A nanobody against the strands of a DUF503 protein

The site on this bacterial DUF503 domain-containing protein poses a problem of mixed chemistry. Its beta strands present small nonpolar side chains beside acidic ones and backbone groups, so a binder has to cover the greasy surface without stranding its polar neighbors.

The target sequence is: MFVHSLCLHLHLPSHSLKGKRGIVKSILARARQDFNVSAAEVDLQDVPDEAVLAFATVTGDRSPGRHLLERLEDRIAEERPDVTIVAAEFEER

The starting nanobody is: EVQLVESGGGLVQPGGSLRLSCTTSTSILDKYVMGWYRQAPGKQRELVASIYTTGYTKYADSMKGRFTISRDNARNTVFLEMNNLTTEDTAVYYCNAERVFRFSGEGDYWGQGTQVTVSS

Backbone model:
């Protein structure tokens, strides 16, 4: 049993917390829907142009979970060119 | 434990250029935000530039266009290229490593600093 996580630090095009929440909500919902992950904003909630998001999944094998989260990271970059991934960290247990 | 060693400081005339280097003792650039800070006598330490794990860079407003942060992950090295220097850039320059995601409770690492003196 392997638990995989991805943390992303994002720079966002938003200039207000209202605009930010819409962007973050859309990213989290899409990730849950398309990749079957748990997803949450875990830091910088009060910063209007940045967010830290976390994603997690469980697999029986090591490689599929890492590849799924790498595809998730790539999907975010492809679908939201106005969002910049400034840092990313993968972990597995 | 991670050690940071700065080099490349020295005396330069106004309008001149210097390139600072910071070498890390272990491979950390994939997990740490690397930064250059400076402290002039009688002033508070201030951020100059940061480079994130993806290569995204940030600069203090006063350094825009004159300073460039870059890295070479294979050599465990971060650089600061400083151009068009003025006497106001005279300071000790410090390399800093900060954990991108602070879930582990790891602290920051600092180098001992390198002196940059801009004088005619």
């Amino acid at each position: 049993m392997f638990v995989h996580s991805l943390c992303l630090h994002l720079h966002l095009p938003s200039h207000s917390l209202k605009g930010k929440r819409g962007i973050v909500k859309s990213i989290l919902a899409r990730a849950r829907q398309d990749f079957n992950v748990s997803a949450a904003e875990v830091d910088l909630q009060d910063v209007p142009d940045e967010a830290v998001l976390a994603f997690a999944t469980v697999t029986g094998d090591r490689s599929p979970g890492r590849h799924l989260l790498e595809r998730l990271e790539d999907r975010i970059a492809e679908e939201r060119p106005d969002v910049t991934i400034v840092a990313a960290e993968f972990e597995e247990r | 434990e991670v050690q940071l060693v700065e080099s490349g400081g020295g005396l330069v005339q106004p309008g001149g250029s210097l390139r600072l280097s910071c070498t890390t003792s272990t491979s950390i650039l994939d997990k740490y935000v690397m930064g250059w800070y400076r402290q002039a006598p009688g002033k508070q330490r201030e951020l100059v530039a940061s480079i994130y794990t993806t290569g995204y860079t940030k600069y203090a407003d006063s350094m825009k266009g004159r300073f460039t942060i870059s890295r070479d992950n294979a050599r465990n090295t971060v650089f600061l290229e400083m151009n068009n220097l003025t006497t106001e850039d005279t300071a000790v320059y410090y390399c800093n490593a900060e954990r991108v995601f602070r879930f582990s409770g790891e602290g920051d690492y600092w180098g001992q600093g390198t002196q940059v003196t801009v004088s005619s």

All structures and binding changes here are computed, and none has been measured. Numbering runs sequentially along each chain, and mutations are always in the binder.

In the starting model, the binder's CDR2 lays Tyr52 and Tyr56 against target Val86, while its Thr54 hydrogen-bonds to the backbone there. From CDR3, Phe101 spreads across the strands and Arg99 pairs with target Glu89. This design is the first running best.

Should R99H+V100L be made, predicted recognition of the target will deteriorate. In the running best, CDR3 Arg99 forms its salt bridge and Val100 rests on target Ala87, but the mutant cannot be placed reliably. Histidine is shorter than arginine and mostly neutral, so losing the charge pair is a plausible cause, though the two mutations cannot be separated.

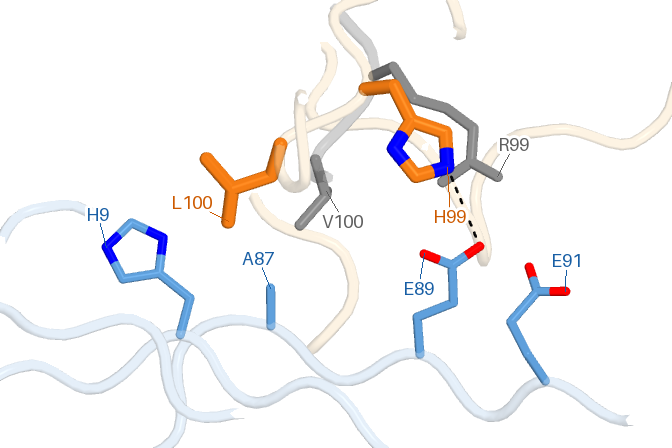
R99H+V100L near target Ala87, Glu89 and Glu91, with old side chains gray, new ones orange and target residues blue. Each close-up shows one of several predicted models, with close polar atoms joined by dashes; only those that persist from model to model count as bonds in the text.

In terms of binding the target, Y52G presumably makes the binder inferior to the running best. Glycine removes the CDR2 ring that lies against target Val86, and no dependable pose emerges. The tyrosine probably helps seat this loop on the strand.

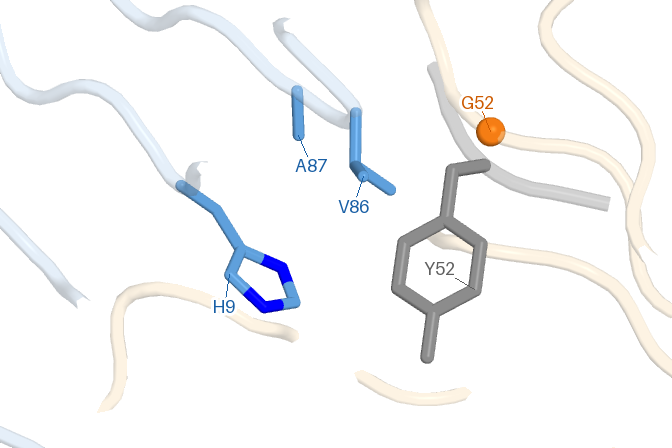
Y52G beside target His9, Val86 and Ala87.

Relative to the running best, T53S+T54S is predicted to give an equivalent binder. Position 53 only grazes the target with either side chain. Binder Ser54 keeps the packing and backbone hydrogen bond at target Val86, but loses the bond to Ile85 and the contact with Ala87. These CDR2 methyl groups seem to matter little, and the threonines stay.

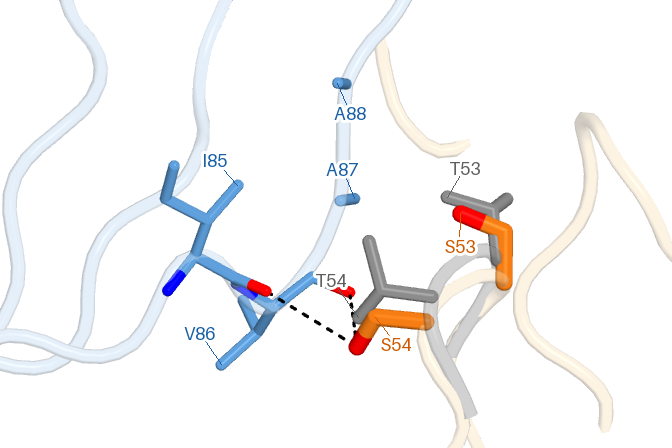
T53S+T54S along target Ile85, Val86, Ala87 and Ala88.

The S104R mutant's affinity probably rises above that of the running best. CDR3 Ser104 has no lasting contact, whereas arginine forms salt bridges with target Glu89 and Glu91. Binder Arg102 also picks up target Asp43. A long, positive side chain appears well suited to this acidic patch, and S104R is carried forward.

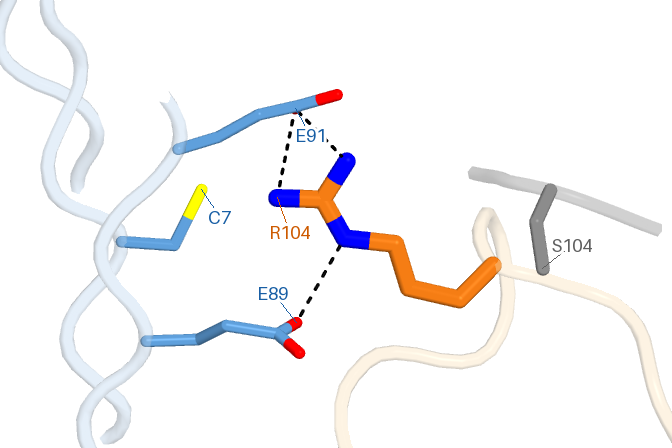
S104R with target Cys7, Glu89 and Glu91.

Benchmarked against the running best, Y52I+R99K ranks far lower for predicted binding. The binder's Tyr52 on target Val86 and Arg99 on target Glu89 are both replaced, and the mutant finds no convincing pose. Isoleucine stays nonpolar and lysine stays positive, which suggests that shape or hydrogen-bonding geometry matters at one position or both.

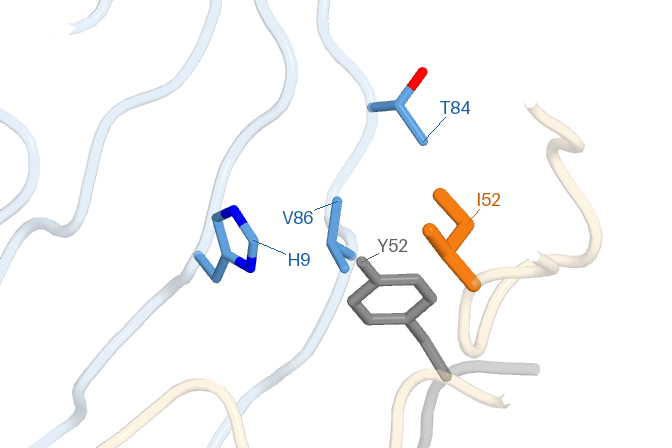
Y52I near target His9, Thr84 and Val86.

Should F101I be made, modelled recognition will deteriorate sharply. Binder Phe101 touches target Cys7, Leu8, His9, Val52, Ala87, Ala88 and Glu89, and with isoleucine the complex cannot be modelled with confidence. A smaller, branched side chain probably cannot bridge the strands as a flat ring does.

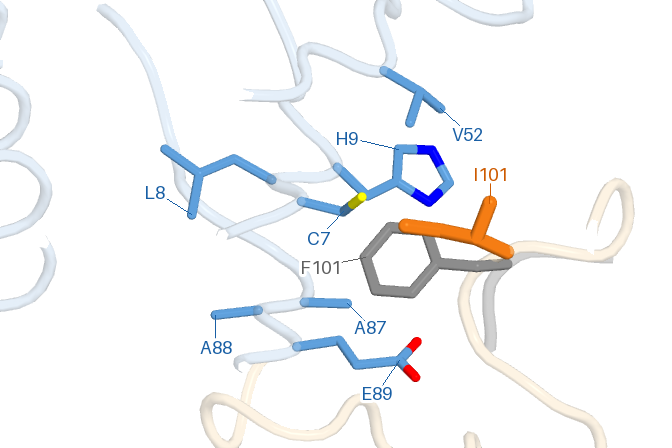
F101I among target Cys7, His9, Val52 and Ala87.

For binding the target, K31R+T53N presumably makes the binder superior to the running best. In CDR1, Lys31 has no stable partner, but Arg31 lies against target Glu89 and forms a salt bridge with it. In CDR2, Asn53 turns a glancing contact into packing on target Ala87 and a hydrogen bond to the Ala88 backbone, a natural job for an amide. Either could account for the gain, and both are kept.

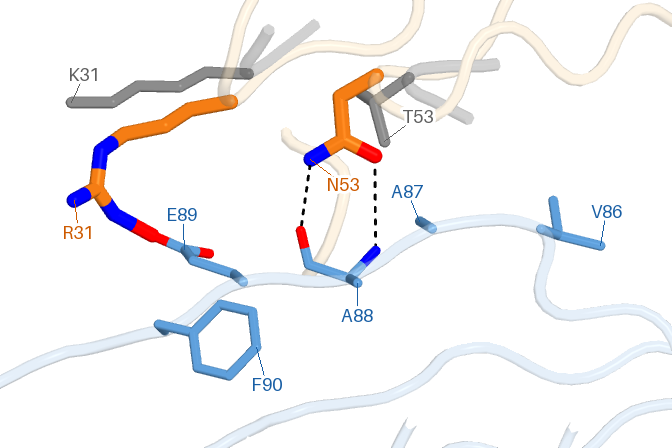
K31R+T53N beside target Ala87, Ala88 and Glu89.

Relative to the running best, Y52W+F101H gives a far poorer predicted binder. The binder's ring on target Val86 grows, while the one spanning the strands becomes smaller and more polar, and no trustworthy pose remains. Aromatic character alone is evidently insufficient at one or both positions.

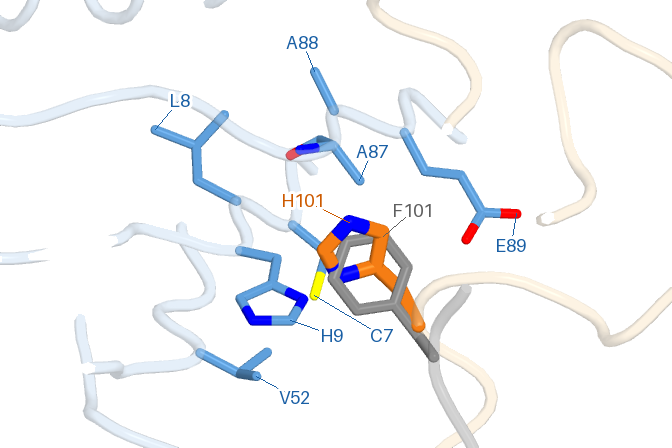
F101H among target Cys7, His9, Val52 and Ala87.

The V100F+F103N mutant's affinity probably sinks far below that of the running best. Binder Phe100 still rests on target Ala87, as the valine does. Asn103, however, gives up the packing that CDR3 Phe103 makes on target Cys7, Val42 and Val52. The binder also loses Arg104's salt bridges and Asn53's packing on target Ala87. Uncovering that nonpolar patch is a likely cost, although the bulkier residue 100 could also disturb the loop.

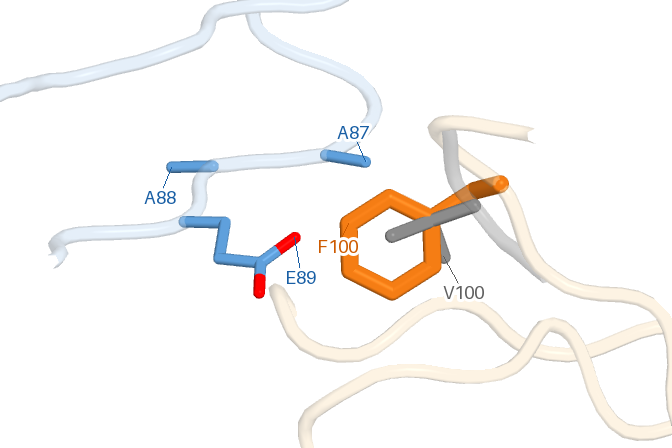
V100F near target Ala87, Ala88 and Glu89.

Set against the running best, N53V+R104V ranks far lower for predicted binding. Valine side chains can supply neither Asn53's hydrogen bond to the target Ala88 backbone nor Arg104's salt bridges to target Glu89 and Glu91. The mutant has no reliable pose, consistent with a need for polar partners here, though each loss has an unknown share.

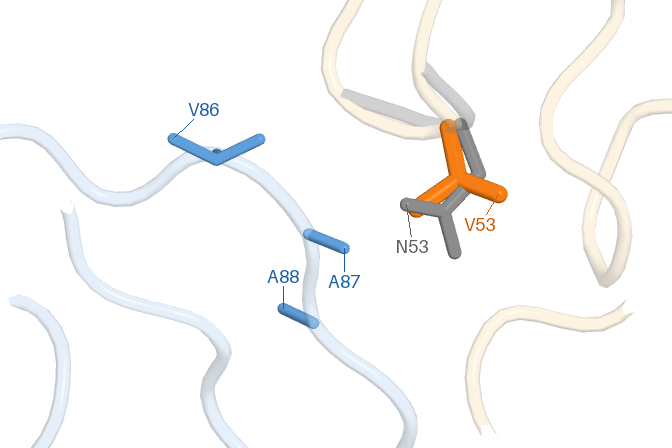
N53V, laid onto the earlier design's pose, beside target Val86, Ala87 and Ala88.

Should R31H+Y52H+Y56W be made, predicted recognition will weaken. Binder His31 still touches target Glu89, but a hydrogen bond replaces the salt bridge. His52 stays on target Val86, as does Trp56, which trades target Thr84 for His11. Binder Arg99 gains a salt bridge to target Glu91, and Val100 now meets target Glu89. These additions apparently fail to offset the lost charge pair or the altered rings.

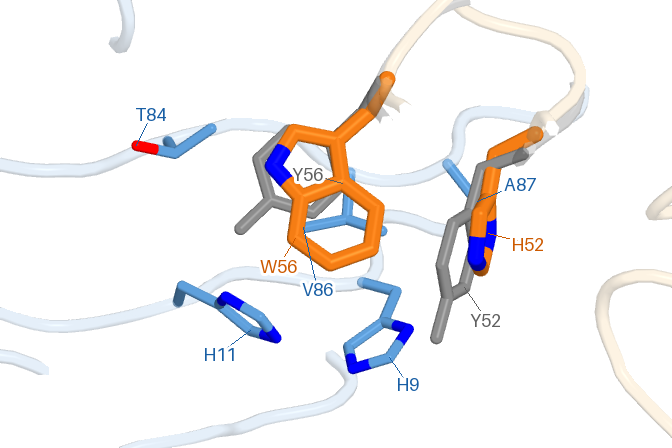
Y52H and Y56W near target His11, Thr84 and Val86.

As a binder of the target, Y56H+F103W is presumably inferior to the running best. Binder His56 keeps target Val86 but lets go of Thr84. Trp103 covers the same target residues as the phenylalanine, Cys7, Val42 and Val52, so the larger ring finds no new partner. The visible loss is in CDR2, but the tryptophan may contribute too.

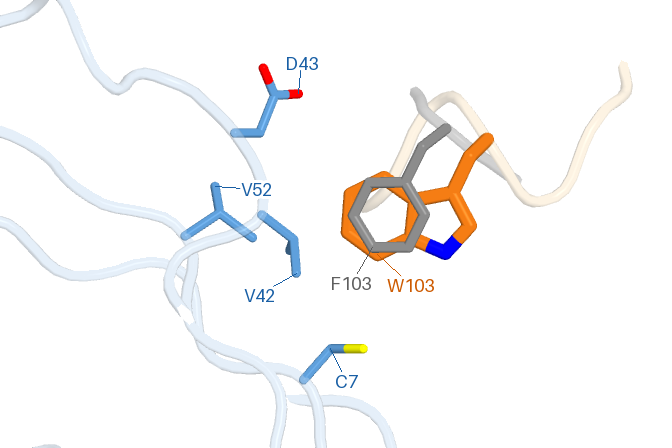
F103W against target Cys7, Val42 and Val52.

Relative to the running best, Y52N+Y56W+R104K makes a far poorer predicted binder. Both binder tyrosines on target Val86 change, as does the arginine engaging target Glu89 and Glu91, and no credible pose results. Asparagine offers little nonpolar surface and lysine lacks arginine's broad hydrogen-bonding head, but no single mutation can be blamed.

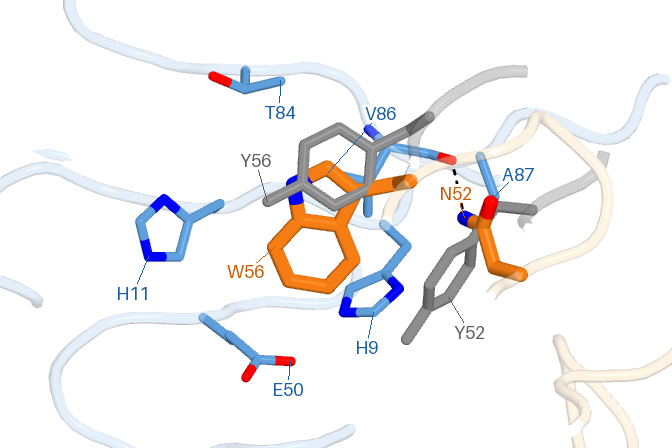
Y52N and Y56W near target His11, Thr84 and Val86.

The K58Y+V100L+E106A mutant's affinity probably exceeds that of the running best. Binder Lys58, which began in a salt bridge with target Glu50, by now only brushes it, and Tyr58 has no steady partner. Leu100 just grazes target Ala87 and Glu89, position 106 makes no lasting contact before or after, and binder Phe101 loses target Ala88. The contacts do not explain the gain. Removing a CDR3 negative charge may help against an acidic surface, but that is conjecture. All three mutations are carried forward.

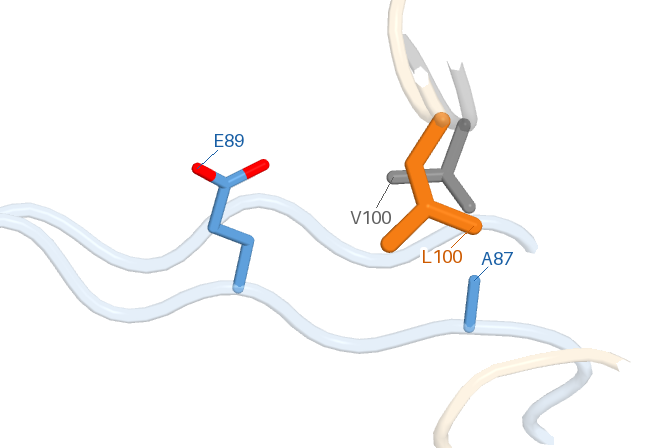
V100L beside target Ala87 and Glu89.

Benchmarked against the running best, Y56H ranks lower for predicted binding. The histidine again holds target Val86 and loses Thr84, and binder Thr54 drops its hydrogen bond to the target Ile85 backbone. With this mutation isolated, we can infer that tyrosine's reach helps keep CDR2 settled along the strand.

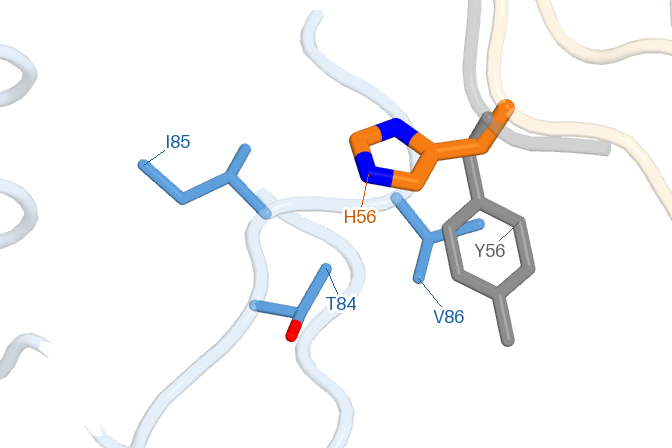
Y56H along target Thr84, Ile85 and Val86.

Should Y52V be made, computed recognition will fall steeply. The valine still touches target Val86, but the damage spreads: binder Thr54 loses its bond to target Ile85, Arg31 its packing on target Glu89, and Arg102 its salt bridge to target Asp43. The tyrosine seems to position the wider interface, which merely touching Val86 does not achieve.

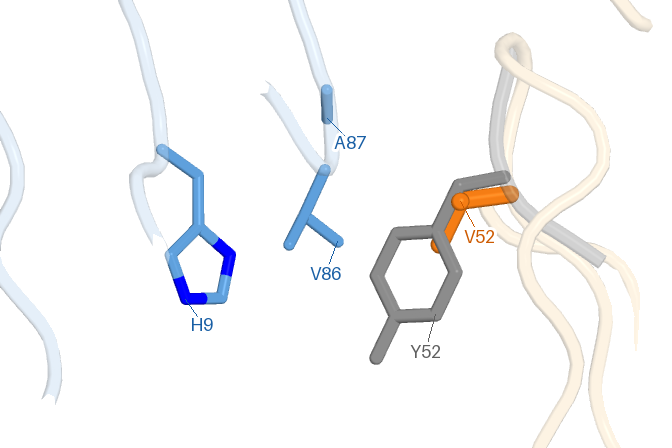
Y52V beside target His9, Val86 and Ala87.

In terms of binding, R99Q+L100W presumably leaves the binder far inferior to the running best. Glutamine removes the charge that pairs with target Glu89, while tryptophan adds bulk where leucine only skims target Ala87 and Glu89. The mutant cannot be placed with confidence, and either lost attraction or crowding in CDR3 could be responsible.

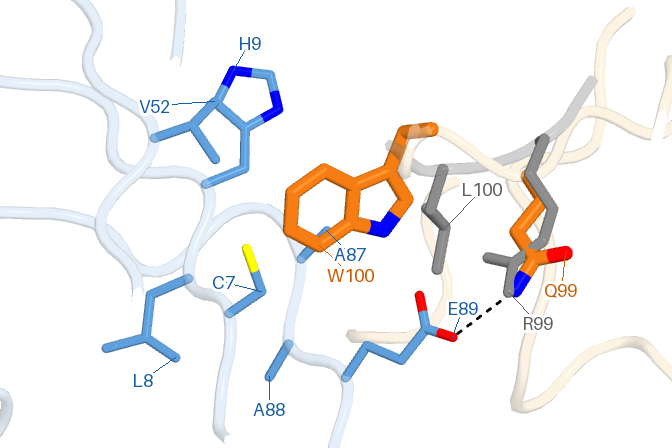
R99Q+L100W near target His9, Ala87 and Glu89.

Relative to the running best, R102G gives an equivalent predicted binder. Glycine forfeits the salt bridge to target Asp43. Binder Phe101 regains target Ala88, while Phe103 loses target Val52, and Arg104 loses the hydrogen bond to target Ser5 and packing on Glu91 that it makes by this stage. The Asp43 bridge thus looks dispensable, but with no gain from removing it, the arginine stays.

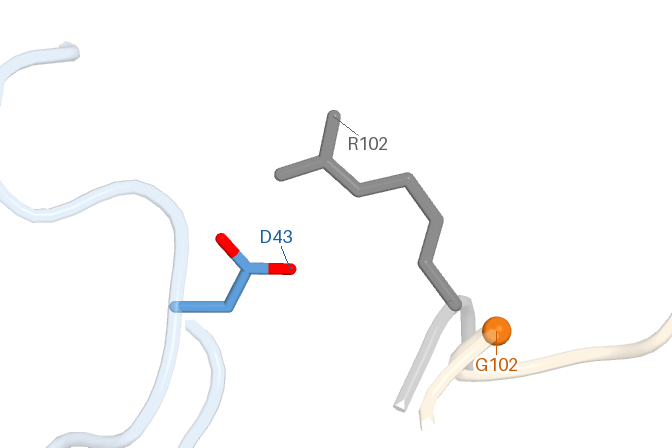
R102G beside target Asp43.

The best design overall carries K31R+T53N+K58Y+V100L+S104R+E106A. Its predicted binding is far better than the starting nanobody's, with moderate confidence in the modelled interface.

Its sequence is: EVQLVESGGGLVQPGGSLRLSCTTSTSILDRYVMGWYRQAPGKQRELVASIYNTGYTYYADSMKGRFTISRDNARNTVFLEMNNLTTEDTAVYYCNAERLFRFRGAGDYWGQGTQVTVSS

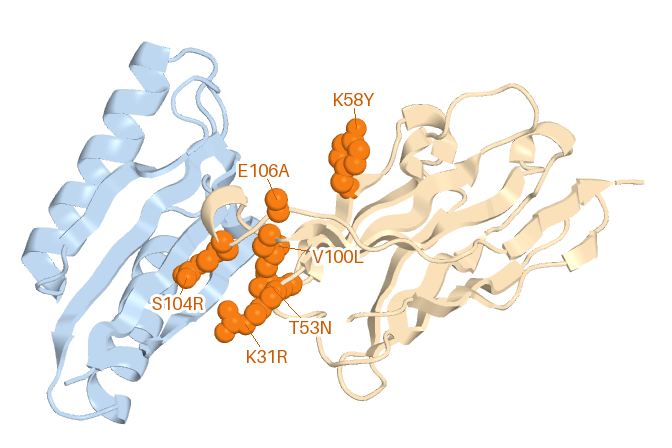
The final complex, with the target pale blue, the binder pale orange and side chains that differ from the start as orange spheres.

The predictions favor a binder that covers the nonpolar strands with well-fitted rings. The clearest cases are phenylalanine at binder position 101, spanning target Cys7, His9, Val52 and Ala87, and tyrosines at 52 and 56 over target Val86 and Thr84. Phenylalanine at 103 appears to suit target Cys7, Val42 and Val52, although it was never changed alone. Small polar side chains at binder 53 and 54 meet the target backbone at Ile85, Val86 and Ala88.

Around target Glu89 and Glu91, the models favor arginine at binder 31, 99 and 104. Only the benefit at 104 is isolated, and in the final model that residue contacts target Ser5 and Glu91 while Arg31 and Arg99 supply the salt bridges. The charge at binder 102 seems optional.

The changes to avoid, on these predictions, are shrinking the rings at 52, 56 or 101 and stripping positive charge from beside the glutamates. Tryptophan and other added aromatic bulk at the interface, tried only in combinations, never accompanied a predicted gain.